# Mutating a minibinder against 8-oxo-dGTP diphosphatase

The starting design was a 78-residue helical minibinder directed at 8-oxo-dGTP diphosphatase from Paraburkholderia. All structures and binding effects described here were predicted by computation, not measured in a laboratory.

Target sequence: MKYVNVVLGLIIHGDCILVGKKVDGYHPAGLGGLWVLPGGRVEEGESLEQALVREIQEETALAIRIEQSLGEHLQYLTDTTVTLNYFRCRAVSNAARPGDDLERVSWLKKPEAYARLAPAVRETFPLELAKWFRD

Starting binder: ESVRELVERLMRAADRLERRLRRGSSRRSERSRRRARRLIAYARTIAGRYAILRFYGIGDSEAARRFLRRLIRRLEEA

This is the structural model for those sequences.
């Protein structure tokens, strides 16, 4: 059994949050767009917070301040257990540029961001994040 | 065939079965229709799970590919 940590950012600037569209091009029917919260895999030797800052810089060119954990969600695959770790973050500026494995980024208000995110992404939201979107 | 390609095939298989259920309703029992709808929902959940985790850099595995191929076959035979 393999164990993997992923970190994901609810990145806020003003009244908008950042969502990104992945580059690999496939689009599962019935899942909406391939839009996600930015983030990625934690590497050996990194804390969760170090990984998130690195991934956000690589994917979006943004500097962020991590405000708090929003919780975690466990995903079980055939041979791997994945922990998705969610954090609320503030961006210093809104000058995001897509990089690494994102082909597009967008700043969207809460209702539009929620609708844009793929349904499978929303299904992984821990309670605190799901509540944040409902408010 | 990669996990990415298999996820795409899985979704197409689920969509095809769903279309068949709409067009052939008079000849299929209600129990069989419920079973097929459950399989479609399960397949879409599995497809989403692998699709999302792949975007976070989770690698492809032979175990995952075998599992996805079996699920596609179940949809095609349904």
């Amino acid at each position: 059994m393999k164990y993997v940590n992923v970190v994901l950012g609810l990145i806020i600037h003003g009244d908008c949050i950042l969502v990104g569209k992945k580059v690999d091009g496939y689009h599962p029917a019935g899942l909406g767009g391939l839009w996600v919260l930015p983030g990625g895999r934690v590497e050996e030797g990194e804390s969760l917070e170090q990984a998130l800052v690195r991934e956000i810089q690589e994917e979006t060119a943004l500097a962020i301040r991590i405000e708090q954990s929003l919780g975690e969600h466990l995903q079980y695959l055939t041979d791997t257990t994945v922990t998705l770790n969610y954090f609320r973050c503030r961006a210093v500026s809104n000058a995001a540029r897509p990089g690494d494995d994102l082909e597009r980024v967008s700043w969207l208000k809460k209702p539009e961001a929620y609708a844009r995110l793929a349904p499978a992404v929303r299904e992984t939201f821990p309670l605190e994040l799901a509540k944040w979107f409902r408010d | 065939e990669s996990v990415r390609e298999l996820v795409e095939r899985l979704m197409r298989a689920a969509d095809r079965l769903e279309r068949r259920l709409r067009r052939g309703s008079s000849r299929r029992s209600e129990r069989s229709r419920r079973r097929a709808r459950r399989l479609i929902a399960y397949a879409r959940t599995i497809a989403g799970r692998y699709a999302i985790l792949r975007f976070y850099g989770i690698g492809d595995s032979e175990a995952a590919r075998r599992f996805l191929r079996r699920l596609i076959r179940r949809l095609e035979e349904a």

The binder's first helix lay against the target loop carrying Y26 and P28. Its second helix made most of the contacts, reaching target strand residues such as V6 and Q75, loop residues L77 and T78, and helical residues A120 and V121. The binder loop that followed touched target V4, R41, D79 and V82.

Each mutant was made from, and compared with, the best design so far, called the reference. At first this was the starting design.

## R4Y

Binder R4, in the first helix, only grazed target D24. Tyrosine here was predicted to be tolerated, and the reference stayed. The ring brushed target Y26, and with small gains and losses elsewhere, one marginal contact seemed simply to replace another.

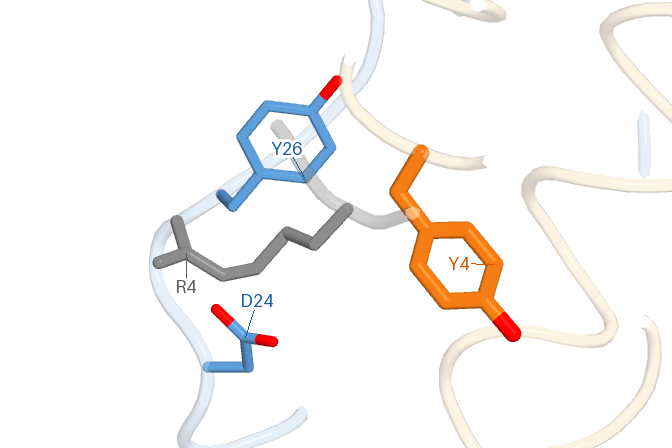
R4Y beside target D24 and Y26, with the old side chain gray, the new one orange and target residues blue. These views use one predicted model apiece and draw its polar contacts as dashes; the discussion ignores those that don't recur across predictions.

## Y56I and G59Y

Binder Y56, in the second helix, packed against target V6, L8 and G40, while G59 in the following loop had no lasting contact. Together the mutations were predicted to weaken binding and were dropped. The mutant could not be placed reliably on the target. Either losing the aromatic ring or stiffening the loop could have been responsible.

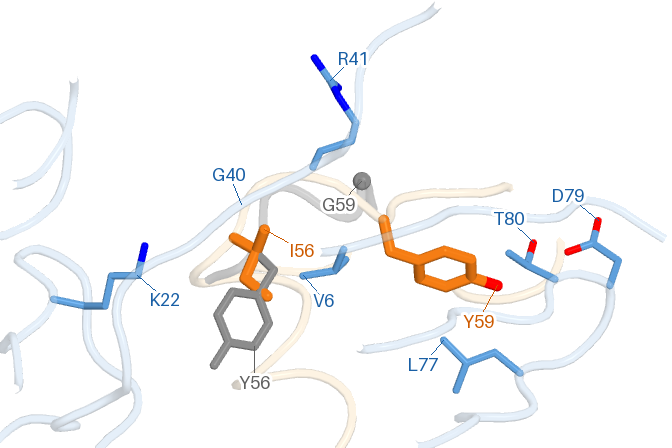
Y56I and G59Y near target V6, G40, R41 and D79.

## I58Y

Binder I58 rested from its loop on target V4 and V82. The tyrosine mutant scored below the reference and was set aside. Its position on the target was uncertain, but a long polar ring may have fitted poorly between these valines.

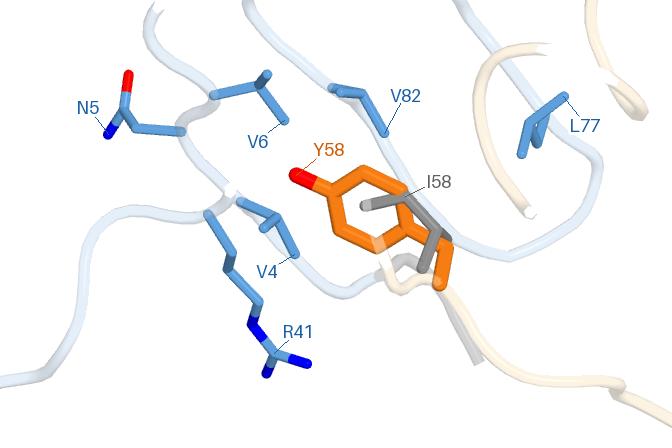
I58Y with target V4, V6, R41 and V82.

## I58L and S61L

In the same binder loop, I58 touched target V4 and V82, and S61 hydrogen-bonded to target D79. The double mutant was predicted to bind worse and was not kept. No dependable arrangement emerged. Leucine branches differently from isoleucine and lacks serine's hydroxyl, so either change might have mattered.

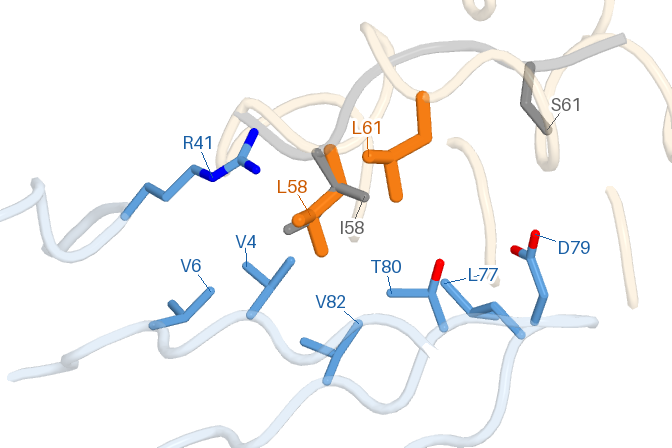
I58L and S61L near target V4, D79 and V82.

## E8D and D15N

In the binder's first helix, E8 leaned on target Y26 and D15 had no regular partner. The pair left predicted binding essentially unchanged, so the reference stood. The shorter aspartate still reached target Y26 and the asparagine stayed clear, which probably explained the indifference.

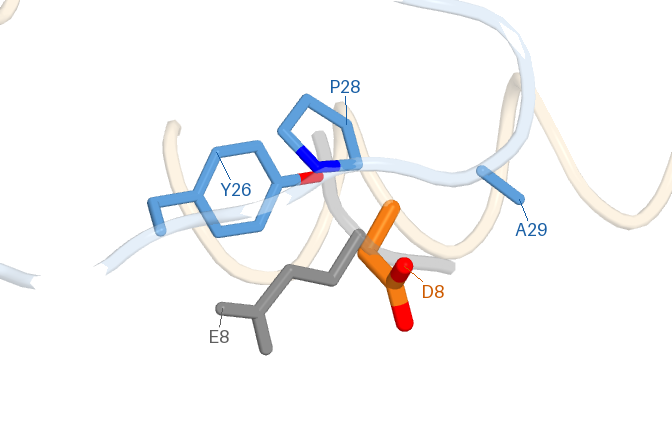
E8D beside target Y26, P28 and A29.

## F55R and I58V

Binder F55, in the second helix, packed against target K22, D24 and L34, and I58 against target V4 and V82. This mutant scored level with the reference and was not adopted. The arginine formed a salt bridge with target D101 but lay near the positive K22, so attraction and repulsion may have offset each other. Valine, branched like isoleucine, kept both valine contacts and added target L77 and T80.

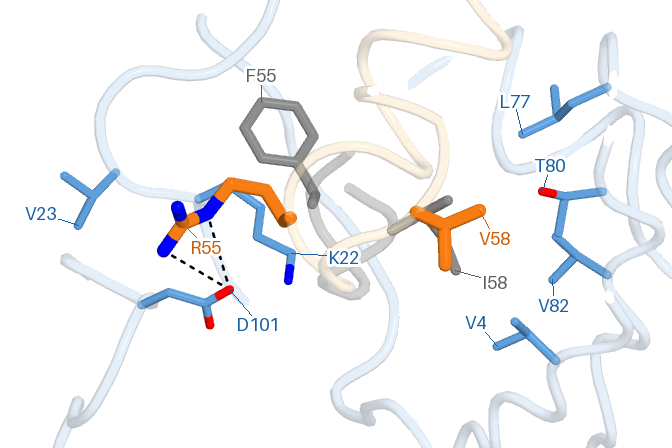
F55R and I58V with target V4, K22, V82 and D101.

## V7I and L53A

Binder V7, in the first helix, touched target Y26, and L53, in the second, lay against target Q75, L77 and V82. The combination was predicted to strengthen binding and became the reference.

Isoleucine 7 now met target P28, while alanine 53 only skimmed target L77. Binder F55 gained target H27, and binder Y56 and I58 both packed on target R41. A smaller residue at 53 may have let the helix settle differently, although neither mutation was tested alone.

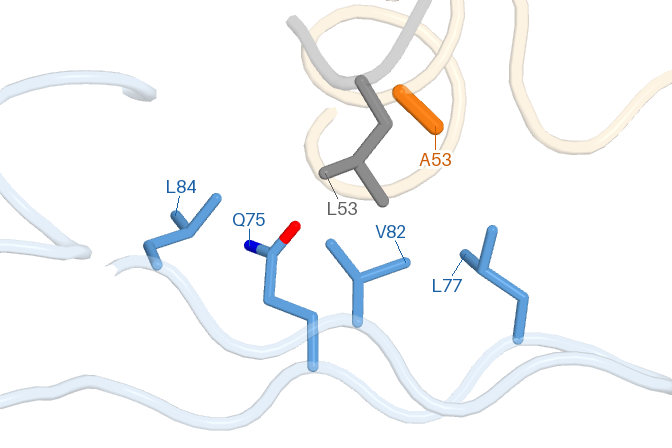
L53A with target Q75, L77, V82 and L84.

## Y50I

Binder Y50, in the second helix, packed on target L77 and hydrogen-bonded to T78, including its backbone. Isoleucine was predicted to be severely damaging and was discarded. The modelled complex lost any well-defined arrangement. A short, branched side chain probably could not cover this target loop as the ring had.

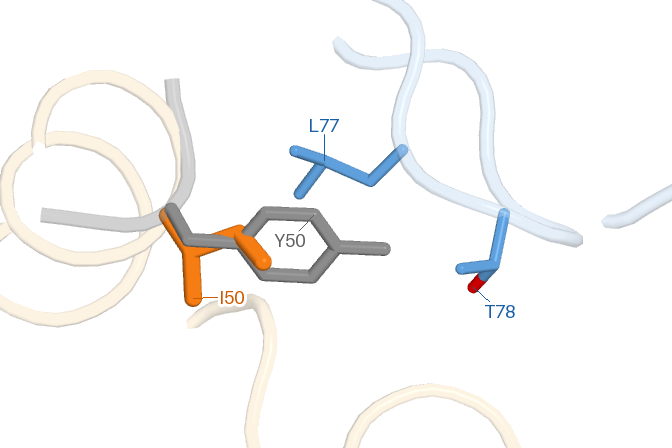
Y50I beside target L77 and T78.

## I58N

In the reference, binder I58 now nestled among target V4, R41, T80 and V82. The asparagine mutant scored far below it and was rejected. Its placement was unreliable, but an amide would plausibly pay a price for giving up water in such a largely nonpolar site.

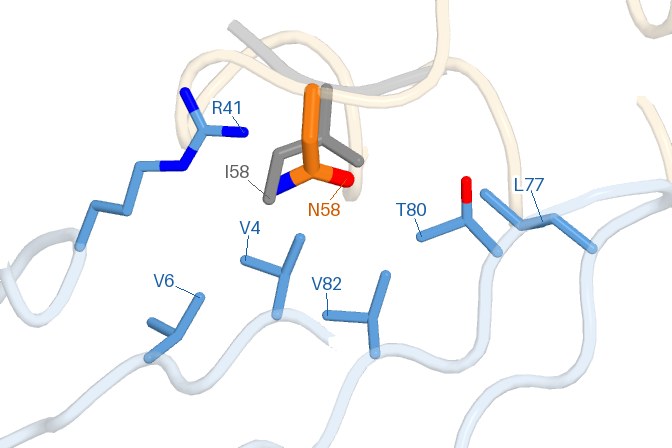
I58N among target V4, R41, T80 and V82.

## I52F

Binder I52, in the second helix, touched A120 and V121 on a target helix. Phenylalanine was predicted to be advantageous, and this mutant became the reference. The ring kept those contacts and extended to target L84 and T124, suggesting that it filled hydrophobic space isoleucine had left open. Elsewhere, binder M11 and A47 met target L31, and the backbone of binder F55 hydrogen-bonded to target K22.

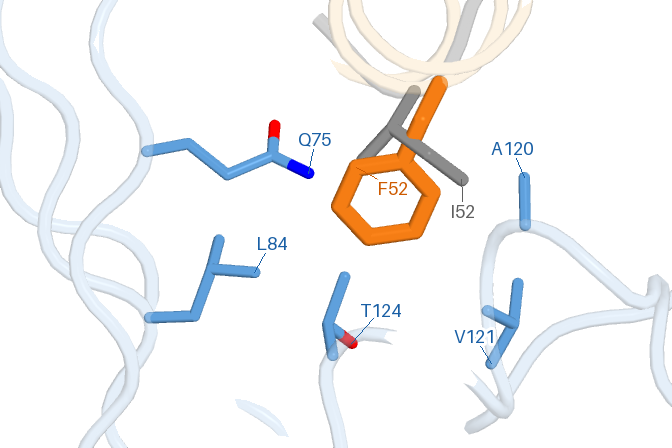
I52F with target L84, A120, V121 and T124.

## S61D

Binder S61 formed a hydrogen bond from its loop to target D79. Aspartate was predicted to weaken binding, so serine was retained. The mutation set one negative charge beside another in place of that bond, the likeliest cause. Binder contacts with target P28 and L31 also disappeared, though binder R4 gained a salt bridge to target D24.

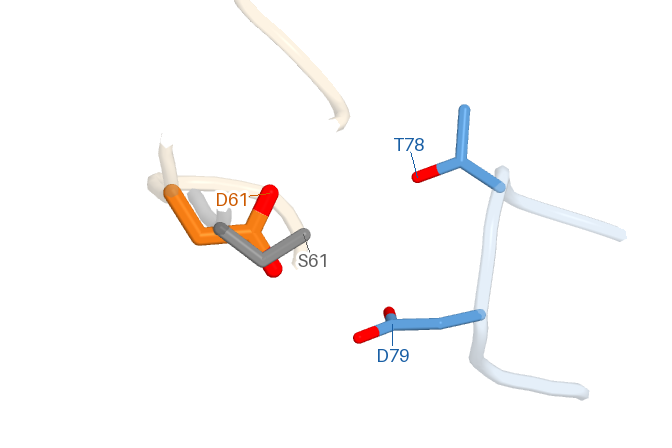
S61D next to target T78 and D79.

## F55S

Binder F55 lay against target K22, H27, L34 and V36, with its backbone hydrogen-bonded to K22. The serine mutant was predicted to bind better and took over as the reference.

Serine kept only the packing and backbone bond with target K22. Binder I7 reached target Y26, and binder M11 and A47 moved from target L31 to P28, while binder F52 lost target L84. Removing bulk may have eased the fit against the target loop, but the contacts did not clearly explain the gain.

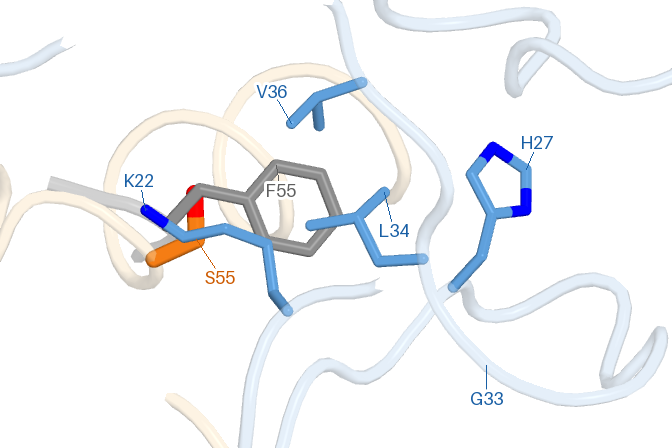
F55S with target K22, H27, L34 and V36.

## R44Q

Binder R44, in the second helix, had no consistent contact with the target. Glutamine was predicted to be neutral and was not carried forward. It also stayed off the target, so the charge here seemed unimportant, despite some contact shifts around target D24 and P28.

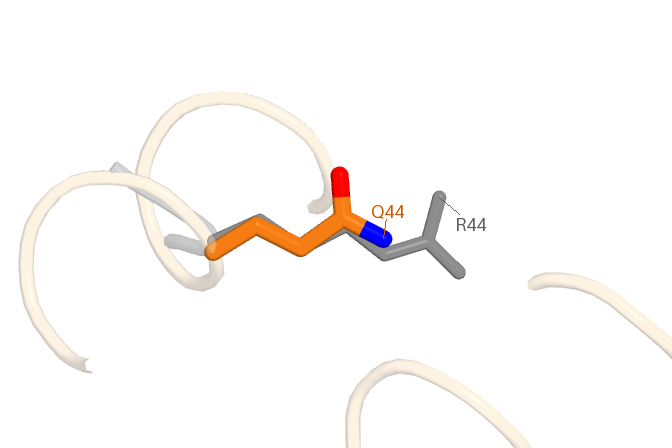
R44Q, with no target residue close enough to be drawn.

## Y56F

Binder Y56 packed on target V6, G40 and R41, and its backbone hydrogen-bonded to R41. Phenylalanine scored about the same, and tyrosine stayed. The new ring kept the packing and added target L8, although the backbone bond was no longer seen. The hydroxyl thus appeared dispensable.

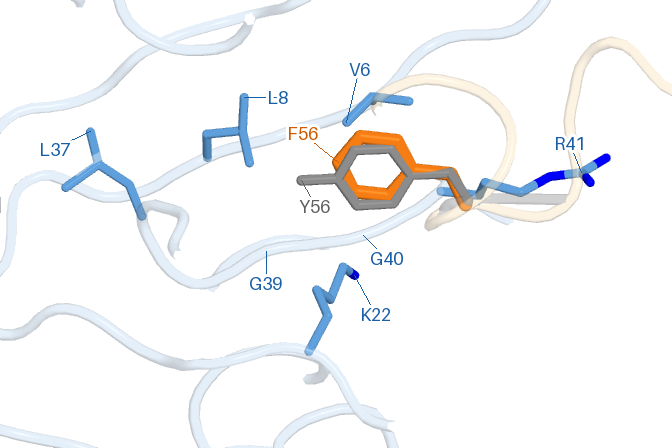
Y56F with target V6, L8, G40 and R41.

## I7L

Binder I7, in the first helix, rested on target Y26 and P28. Leucine made no appreciable difference to predicted binding, and the reference was kept. It made only glancing contact with target Y26, suggesting that close packing at this position contributed little.

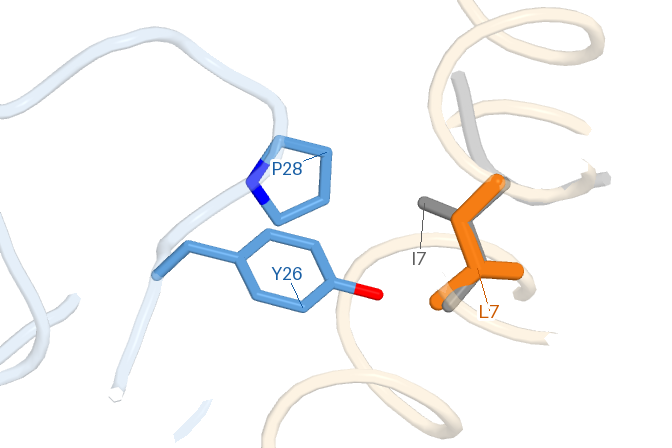
I7L beside target Y26 and P28.

## A47H and F67L

Binder A47, in the second helix, touched target P28, while F67, in the third, just reached target T78. This mutant scored below the reference and was dropped. Histidine packed on target Y26 and leucine on target T78, but binder R49 and A53 lost target L77, and binder F52 lost target A120. The bulkier histidine may have displaced the second helix, though its effect could not be separated from that of F67L.

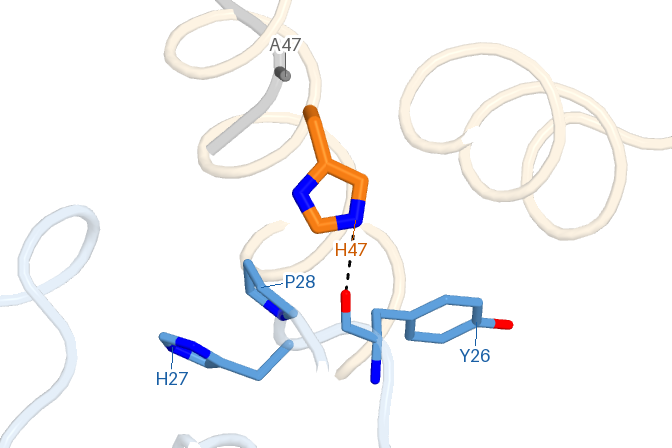
A47H near target Y26, H27 and P28.

## A64T

Binder A64, in the third helix, made slight contact with target T78. Threonine was predicted to be tolerated, without displacing the reference. It hydrogen-bonded to target T78, while binder R49 lost target Q75. A bond at the interface edge may be worth little because water can offer the same.

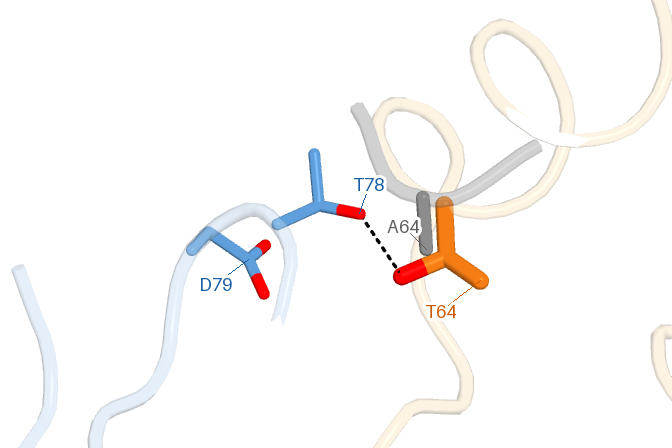
A64T beside target T78 and D79.

## Y50F

Binder Y50 still packed on target L77 and hydrogen-bonded to T78. The phenylalanine mutant scored on a par with the reference, which remained in place. The ring kept its contact with target L77 but gave up the hydrogen bond. Taken with Y50I, this suggested that the aromatic ring mattered more than the hydroxyl.

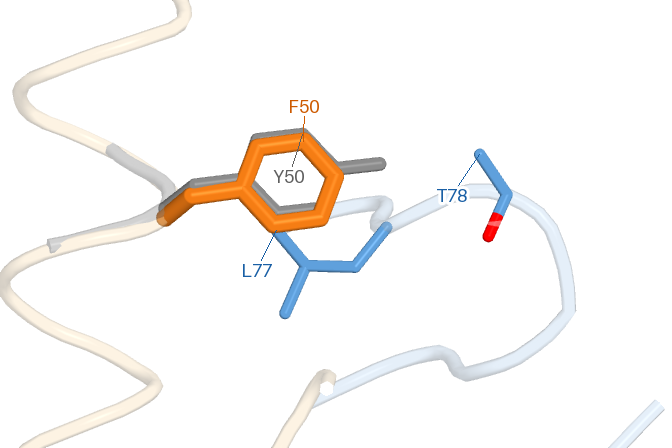
Y50F with target L77 and T78.

## The final design and what the target wants

The best design carried V7I, I52F, L53A and F55S. It was predicted to bind far better than the starting design, with a confidently modelled interface.

Final binder: ESVRELIERLMRAADRLERRLRRGSSRRSERSRRRARRLIAYARTIAGRYAFARSYGIGDSEAARRFLRRLIRRLEEA

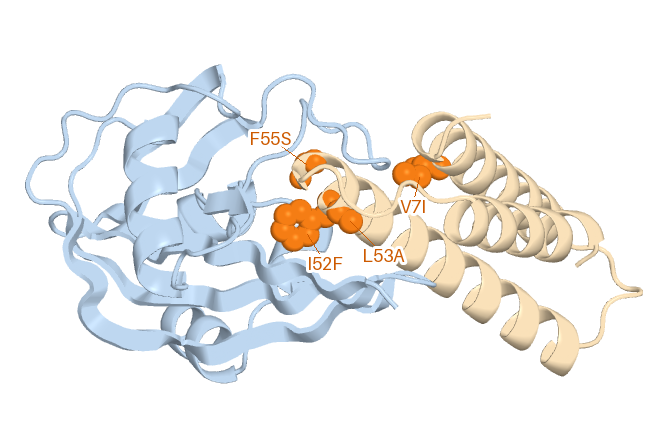
The whole final complex, with the target pale blue, the binder pale orange and side chains that differ from the start as orange spheres.

The predictions favored an interface carried by the binder's second helix and the loop after it. Position 50 suited an aromatic ring against target L77, and position 52 suited phenylalanine against target V36, A120, V121 and T124. At position 56, either tyrosine or phenylalanine served against target V6, G40 and R41. Position 58 favored a compact, branched hydrophobic residue against target V4 and V82: isoleucine, or possibly valine, which was tested only alongside F55R.

Between these anchors, the predictions favored small side chains: serine at 55 beside target K22, and alanine at 53, though the latter was tested only with V7I. Serine at 61 offered a suitable hydrogen-bond partner for target D79. The individual changes at binder positions 4, 7, 44 and 64 suggested more freedom at the edges.

The predictions argued most strongly against isoleucine at 50 and asparagine at 58, and also against tyrosine at 58 and a negative charge at 61 facing target D79.